Interviewer: What is the target, and where does the binder sit?

Designer: It is 3-dehydroquinate dehydratase from Herminiimonas arsenicoxydans. The site is a β-strand with its neighbouring loops and a helix. Every structure and verdict here is a prediction about the interface, untested by experiment.

Interviewer: The target sequence is: MAKNILLLNGPNLNMLGSREPEVYGSATLADVERAATEQASQAGAKLTAFQSNHEGVLIDRIQAAKKEGVDAIIINPGGLTHSSVSLRDALASVALPFVEVHVSNIHQREAFRHHSYLSGIAVGVICGLGIDGYTAAISFALKKL

The starting 81-residue minibinder is: GKYKLVTLSSDNFDEEVAQLKKEGSKAFAFQIDPENGEILNAKLSSIDDDNFIEYLDEEELELFEEYLEFMEDVAEIFKNR

This is the structural model for those sequences.
Amino acid sequence: MAKNILLLNGPNLNMLGSREPEVYGSATLADVERAATEQASQAGAKLTAFQSNHEGVLIDRIQAAKKEGVDAIIINPGGLTHSSVSLRDALASVALPFVEVHVSNIHQREAFRHHSYLSGIAVGVICGLGIDGYTAAISFALKKL
Amino acid sequence: GKYKLVTLSSDNFDEEVAQLKKEGSKAFAFQIDPENGEILNAKLSSIDDDNFIEYLDEEELELFEEYLEFMEDVAEIFKNR
């Protein structure tokens, strides 16, 4: 059961709620982060949220997680899902369990979005459930990780 | 361990499960109705038979049942939104 969760959001997720609301809905990243923090707190756990448009910054954040007592990661990698071996390697190197989340169904979009560099090492992949995917991923971490 | 949970809301569920098998991923995949969170289908990526449950050993069956219980909780999340 995870007690210290790191929620990571990759490139462009800072635009959630304003960009393509017919695809991603109207909830903002701040709404997601607030709900996530409250969900963890209600279960007696800590959740820290972090977002960056910069691959190296996300990698640095992941590398620091273990020393901070993080025991599970929830990550929506944005476009880095489909391009970043380096992000995959960072997650593999810290050996923390993580759940991969996507707001949209990546398999119903462009062909280059069908492959995830992370899914082979993730403990779960949640896609196509909108922002409720975050709620589901956090619940999984709290109950099973 | 080796197993993962995957949720999919695609009409192409069988094709997506086949892709998981090609990638060597051992996954319990659940097809979810994105409007209400209901479980429409479930498969184990490594088994092509619809009766995949019959092939599970005791530990795998226990894991599948834990994932199924969790997926029922997901459906409850959708009811309360």

How do they meet?

Designer: The binder's first strand pairs with the target backbone at V123 and V125. Its second helix lies against the target helix carrying D132, F140 and K143.

Interviewer: The first round mutates the binder with S25→I. How does it fare?

Designer: It is predicted to be beneficial and becomes the running best. The loop serine has no stable partner, whereas isoleucine rests against target S119 and G120. Binder K4 also gains hydrogen bonds to the backbone of target G120 and A122, so the added bulk may help seat this region.

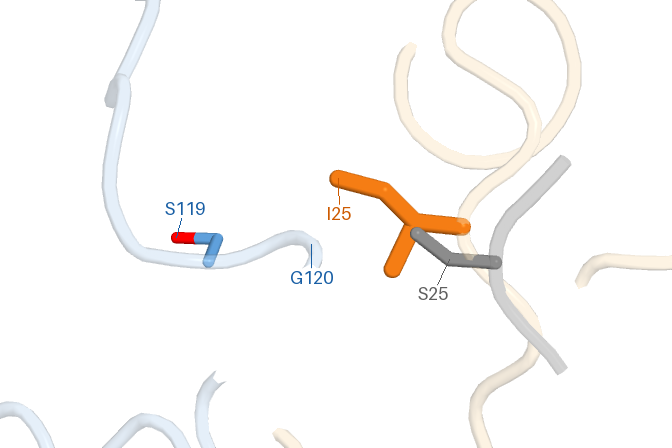
S25→I beside target S119 and G120, with the old side chain gray, the new one orange and target residues blue. The close-ups each come from a single predicted structure, whose polar contacts are dashed; the text follows the consensus of the predictions, so the two can differ.

Interviewer: What about L8→F, in the first strand?

Designer: The prediction is neutral, so leucine stays. It only grazes target H107 and C127, and phenylalanine meets both more fully, to no evident advantage.

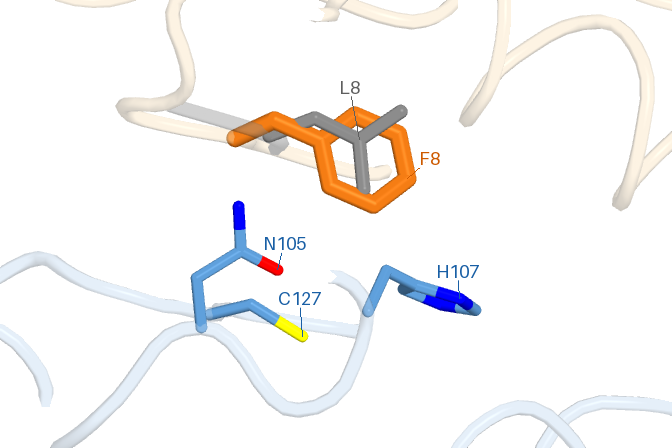
L8→F with target N105, H107 and C127.

Interviewer: And its neighbour, T7→I?

Designer: That gives a far better predicted binder, the new running best. Both residues pair with the backbone of target V125 and C127 and lie against I126. Threonine's extra hydrogen bond to C127 goes, but binder L8 now packs against that cysteine, S9 pairs with its backbone, and S10 bonds to target N105. Isoleucine keeps the branched shape that suits strands and probably matches the nonpolar surroundings better.

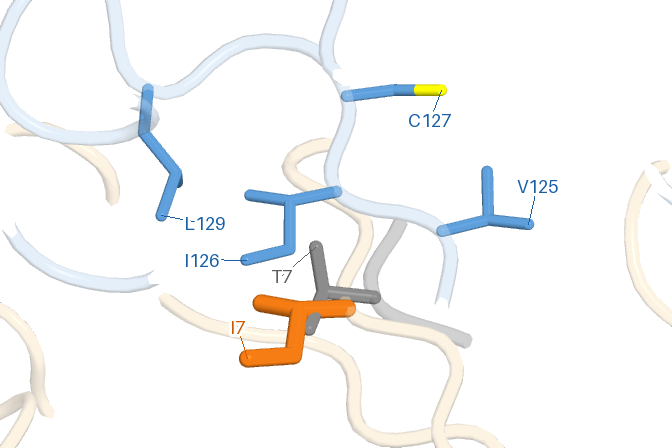
T7→I with target V125, I126, C127 and L129.

Interviewer: How does L5→R do, on the same strand?

Designer: It is predicted to be strongly deleterious and is dropped. Leucine touches target F140 and pairs with V123 and V125. Arginine instead bonds to the backbone of target G120 and A122, binder K4 loses its own bonds there, and the binder shifts, rearranging the strand pairing. A charge seems poorly tolerated in this hydrophobic spot.

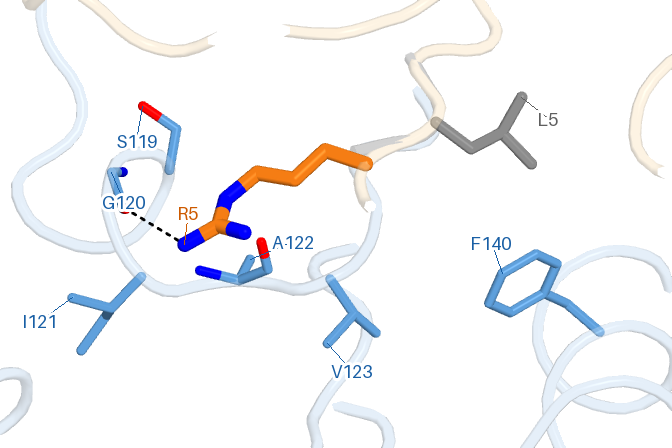
L5→R with target G120, A122, V123 and F140.

Interviewer: What does I77→L do in the second helix?

Designer: It comes out neutral in the prediction, and isoleucine remains. Of target D132, T135 and A136, leucine keeps only T135. Binder D73 and F78 lose some packing too, while V74 reaches target A136, perhaps compensating.

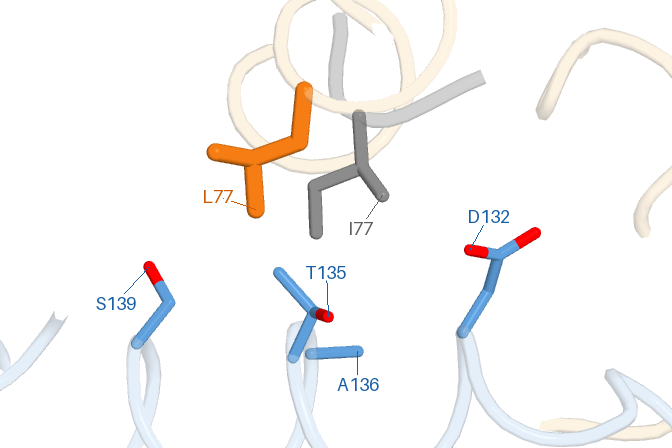
I77→L with target D132, T135, A136 and S139.

Interviewer: And Y67→V, in that helix?

Designer: The result is a far poorer predicted binder, so tyrosine stays. Its ring lies against target F140, while valine, probably too short, makes no lasting contact. Binder E16 also loses a hydrogen bond to target N105.

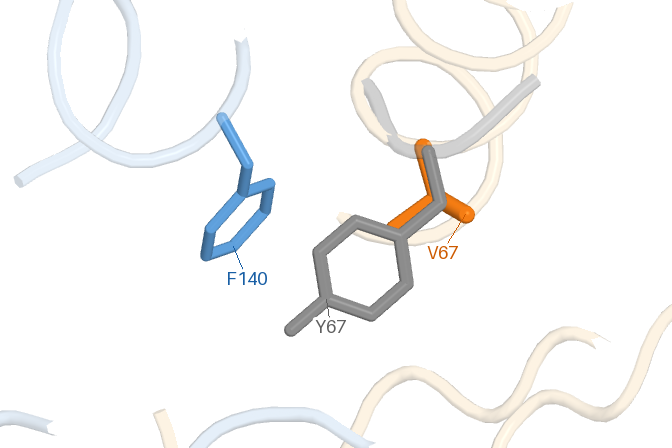
Y67→V with target F140.

Interviewer: What happens with S9→L, in the loop after the first strand?

Designer: That mutation is predicted to be strongly deleterious and is set aside. Serine lies against target G128 and hydrogen-bonds to N105 and the backbone of C127 and G128. Leucine adds packing against target L129, but of those bonds keeps only the one to C127. Its bulk may fit this turn badly.

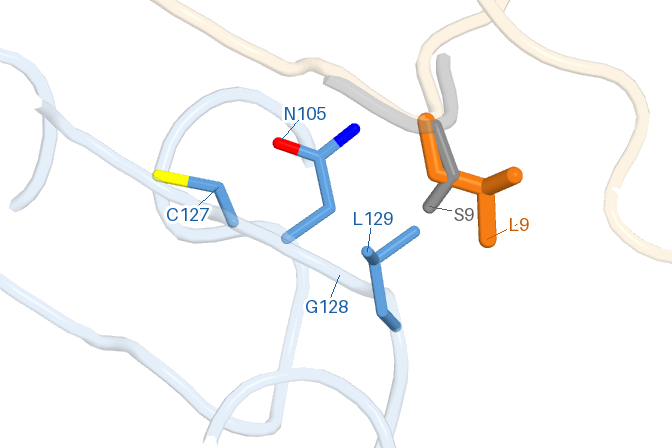
S9→L with target N105, C127, G128 and L129.

Interviewer: How about E23→A, in the first helix?

Designer: It is a poorer predicted binder, so glutamate is retained. Alanine cannot replace the hydrogen bond to target H115, which plausibly explains the cost.

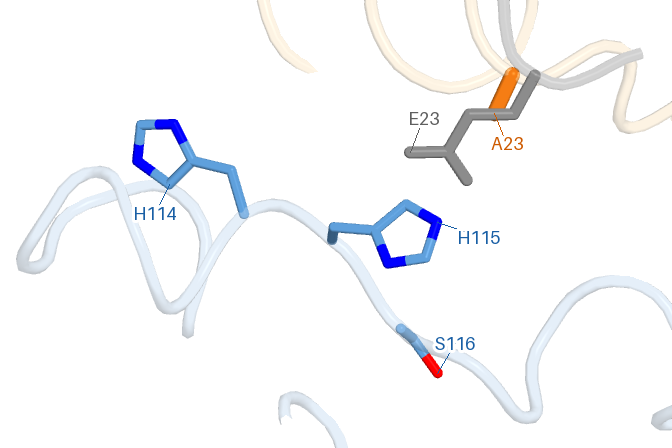
E23→A with target H114, H115 and S116.

Interviewer: What comes of L5→F?

Designer: This one is predicted to be beneficial and becomes the running best. Phenylalanine preserves leucine's strand pairing and contact with target F140, and adds packing against V99, V123, G124 and I126. The ring seems to fill a hydrophobic space that arginine doesn't suit. Among other adjustments, binder E69 gains a salt bridge to target K144.

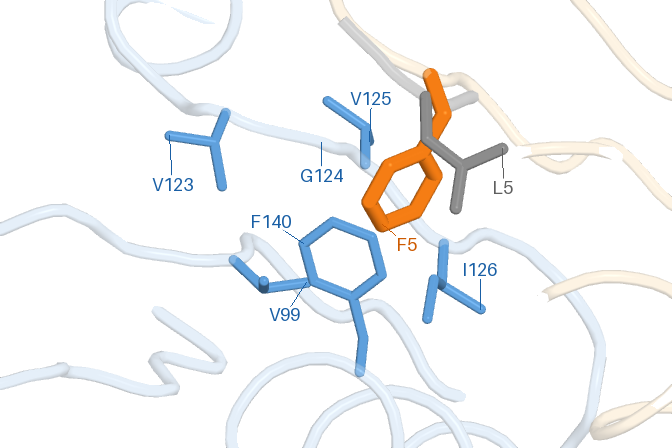
L5→F with target V99, V123, G124, I126 and F140.

Interviewer: And the loop mutation P34→L?

Designer: Predicted binding is about level, so proline stays. It brushes target G128 and L129, while leucine settles against L129 without a clear return.

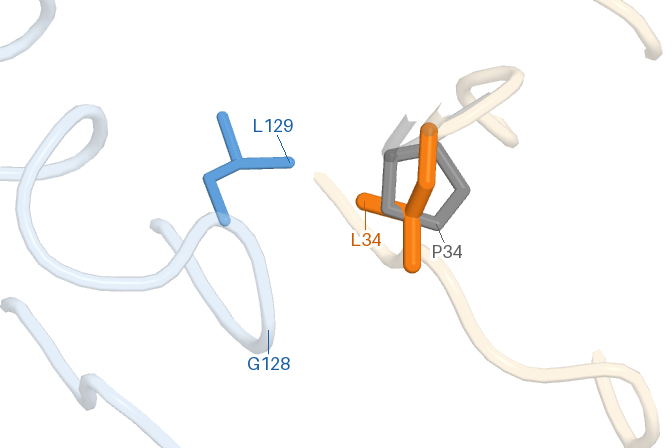
P34→L with target G128 and L129.

Interviewer: What does the round with N12→D show?

Designer: A neutral prediction, and the mutation isn't kept. This loop asparagine hardly reaches target Q108 and aspartate has no regular partner, so little seems at stake.

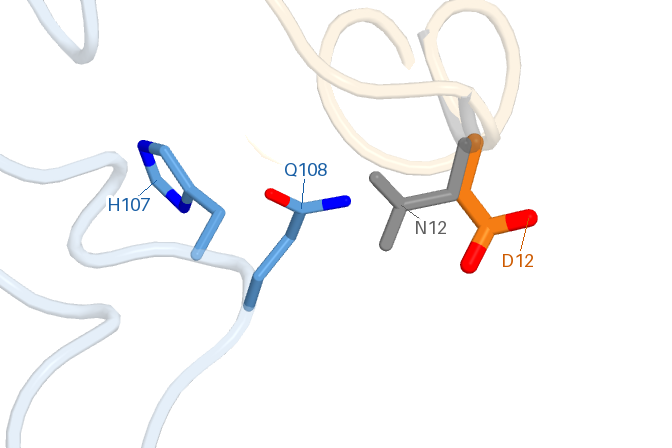
N12→D with target H107 and Q108.

Interviewer: How does I77→L fare with binder F5 in place?

Designer: It is again predicted to be neutral and is left out. Either side chain covers target T135 and A136, although binder D73 loses its packing against target K143. The exact branching appears unimportant.

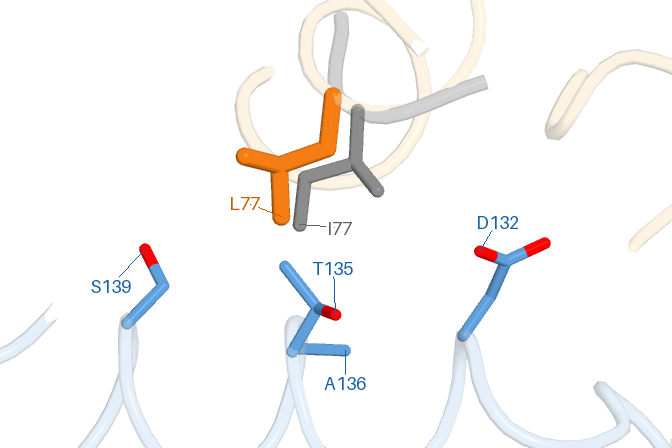
I77→L beside target D132, T135, A136 and S139.

Interviewer: What about S9→P?

Designer: It is a comparable predicted binder, so serine remains. Proline gives up the hydrogen bond to target G128 but nestles against N105, C127 and G128. Binder S10 gains a bond to target Q108, while binder E23 loses its bond to target H115. Serine's hydroxyl thus looks dispensable, and compactness may be what separates proline from leucine.

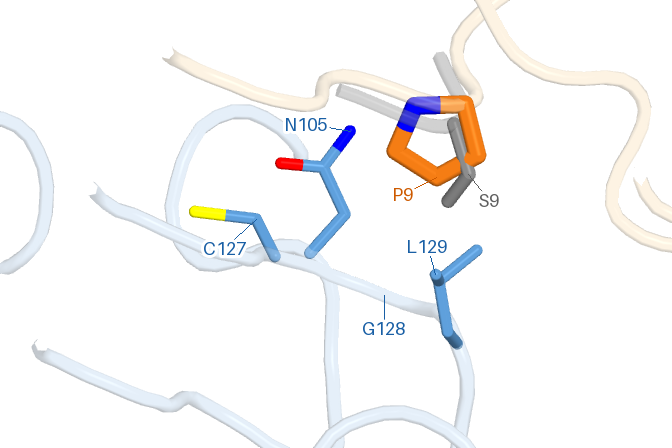
S9→P with target N105, C127, G128 and L129.

Interviewer: And D11→G, in the same loop?

Designer: The predicted effect is neutral, and aspartate stays. Both residues merely skim target Q108. Binder L8, S9 and S10 pick up contacts, but these bring no overall gain.

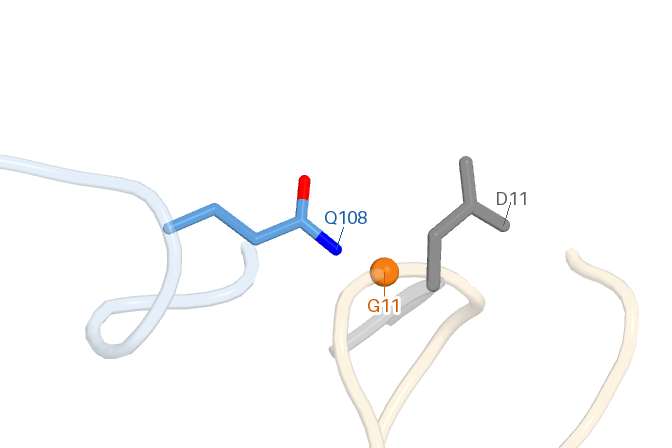
D11→G with target Q108.

Interviewer: How does K4→R do, in the first strand?

Designer: It is predicted to be neutral, leaving lysine in place. Both bond to the backbone of target G120 and A122 and touch V123. Arginine trades packing against target S119 for a bond to its backbone, so either long, positive side chain appears to serve.

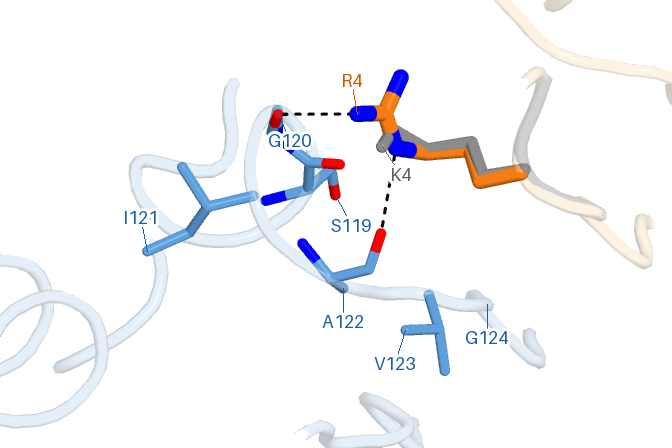
K4→R with target S119, G120, A122 and V123.

Interviewer: What about E69→Q, in the second helix?

Designer: Predicted binding is essentially unchanged, and the running best stands. Glutamine loses the salt bridge to target K144 and finds no replacement. Water may compete enough that this pair contributes little.

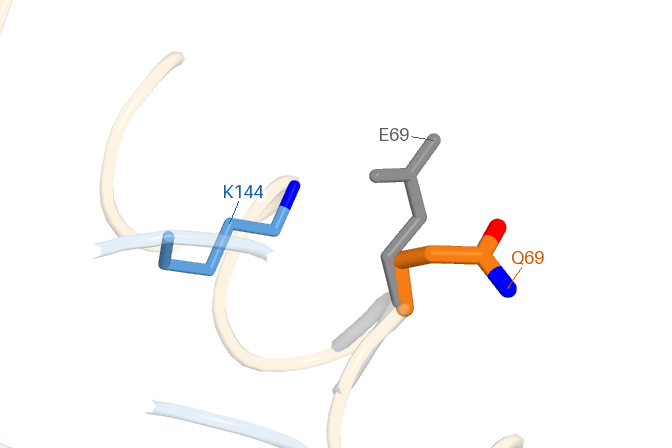
E69→Q with target K144.

Interviewer: Which design ranks best overall?

Designer: The one carrying S25→I, T7→I and L5→F. It is a far better predicted binder than the start, with a confidently modelled interface.

Its sequence is: GKYKFVILSSDNFDEEVAQLKKEGIKAFAFQIDPENGEILNAKLSSIDDDNFIEYLDEEELELFEEYLEFMEDVAEIFKNR

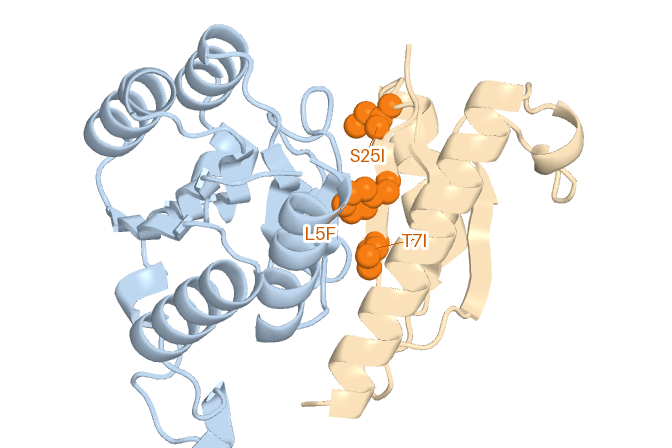
The whole final complex, with the target pale blue, the binder pale orange and side chains that differ from the start as orange spheres.

Interviewer: So what does this target want from a binder?

Designer: The predictions favor a strand paired with target V123 through C127, with hydrophobic side chains along it: phenylalanine at binder position 5, reaching target V99 and F140, and isoleucine at binder position 7, against target I126. They also favor isoleucine at binder position 25, against target S119 and G120, and a large ring at binder position 67, beside target F140.

Around that core, they favor glutamate at binder position 23, facing target H115, and a compact residue at binder position 9. The binder tolerates lysine or arginine at 4, isoleucine or leucine at 77, and loss of the charge at 69, while extra packing at 8 or 34 earns nothing evident. The predictions argue against arginine at 5, leucine at 9, and shortening the side chains at 23 or 67.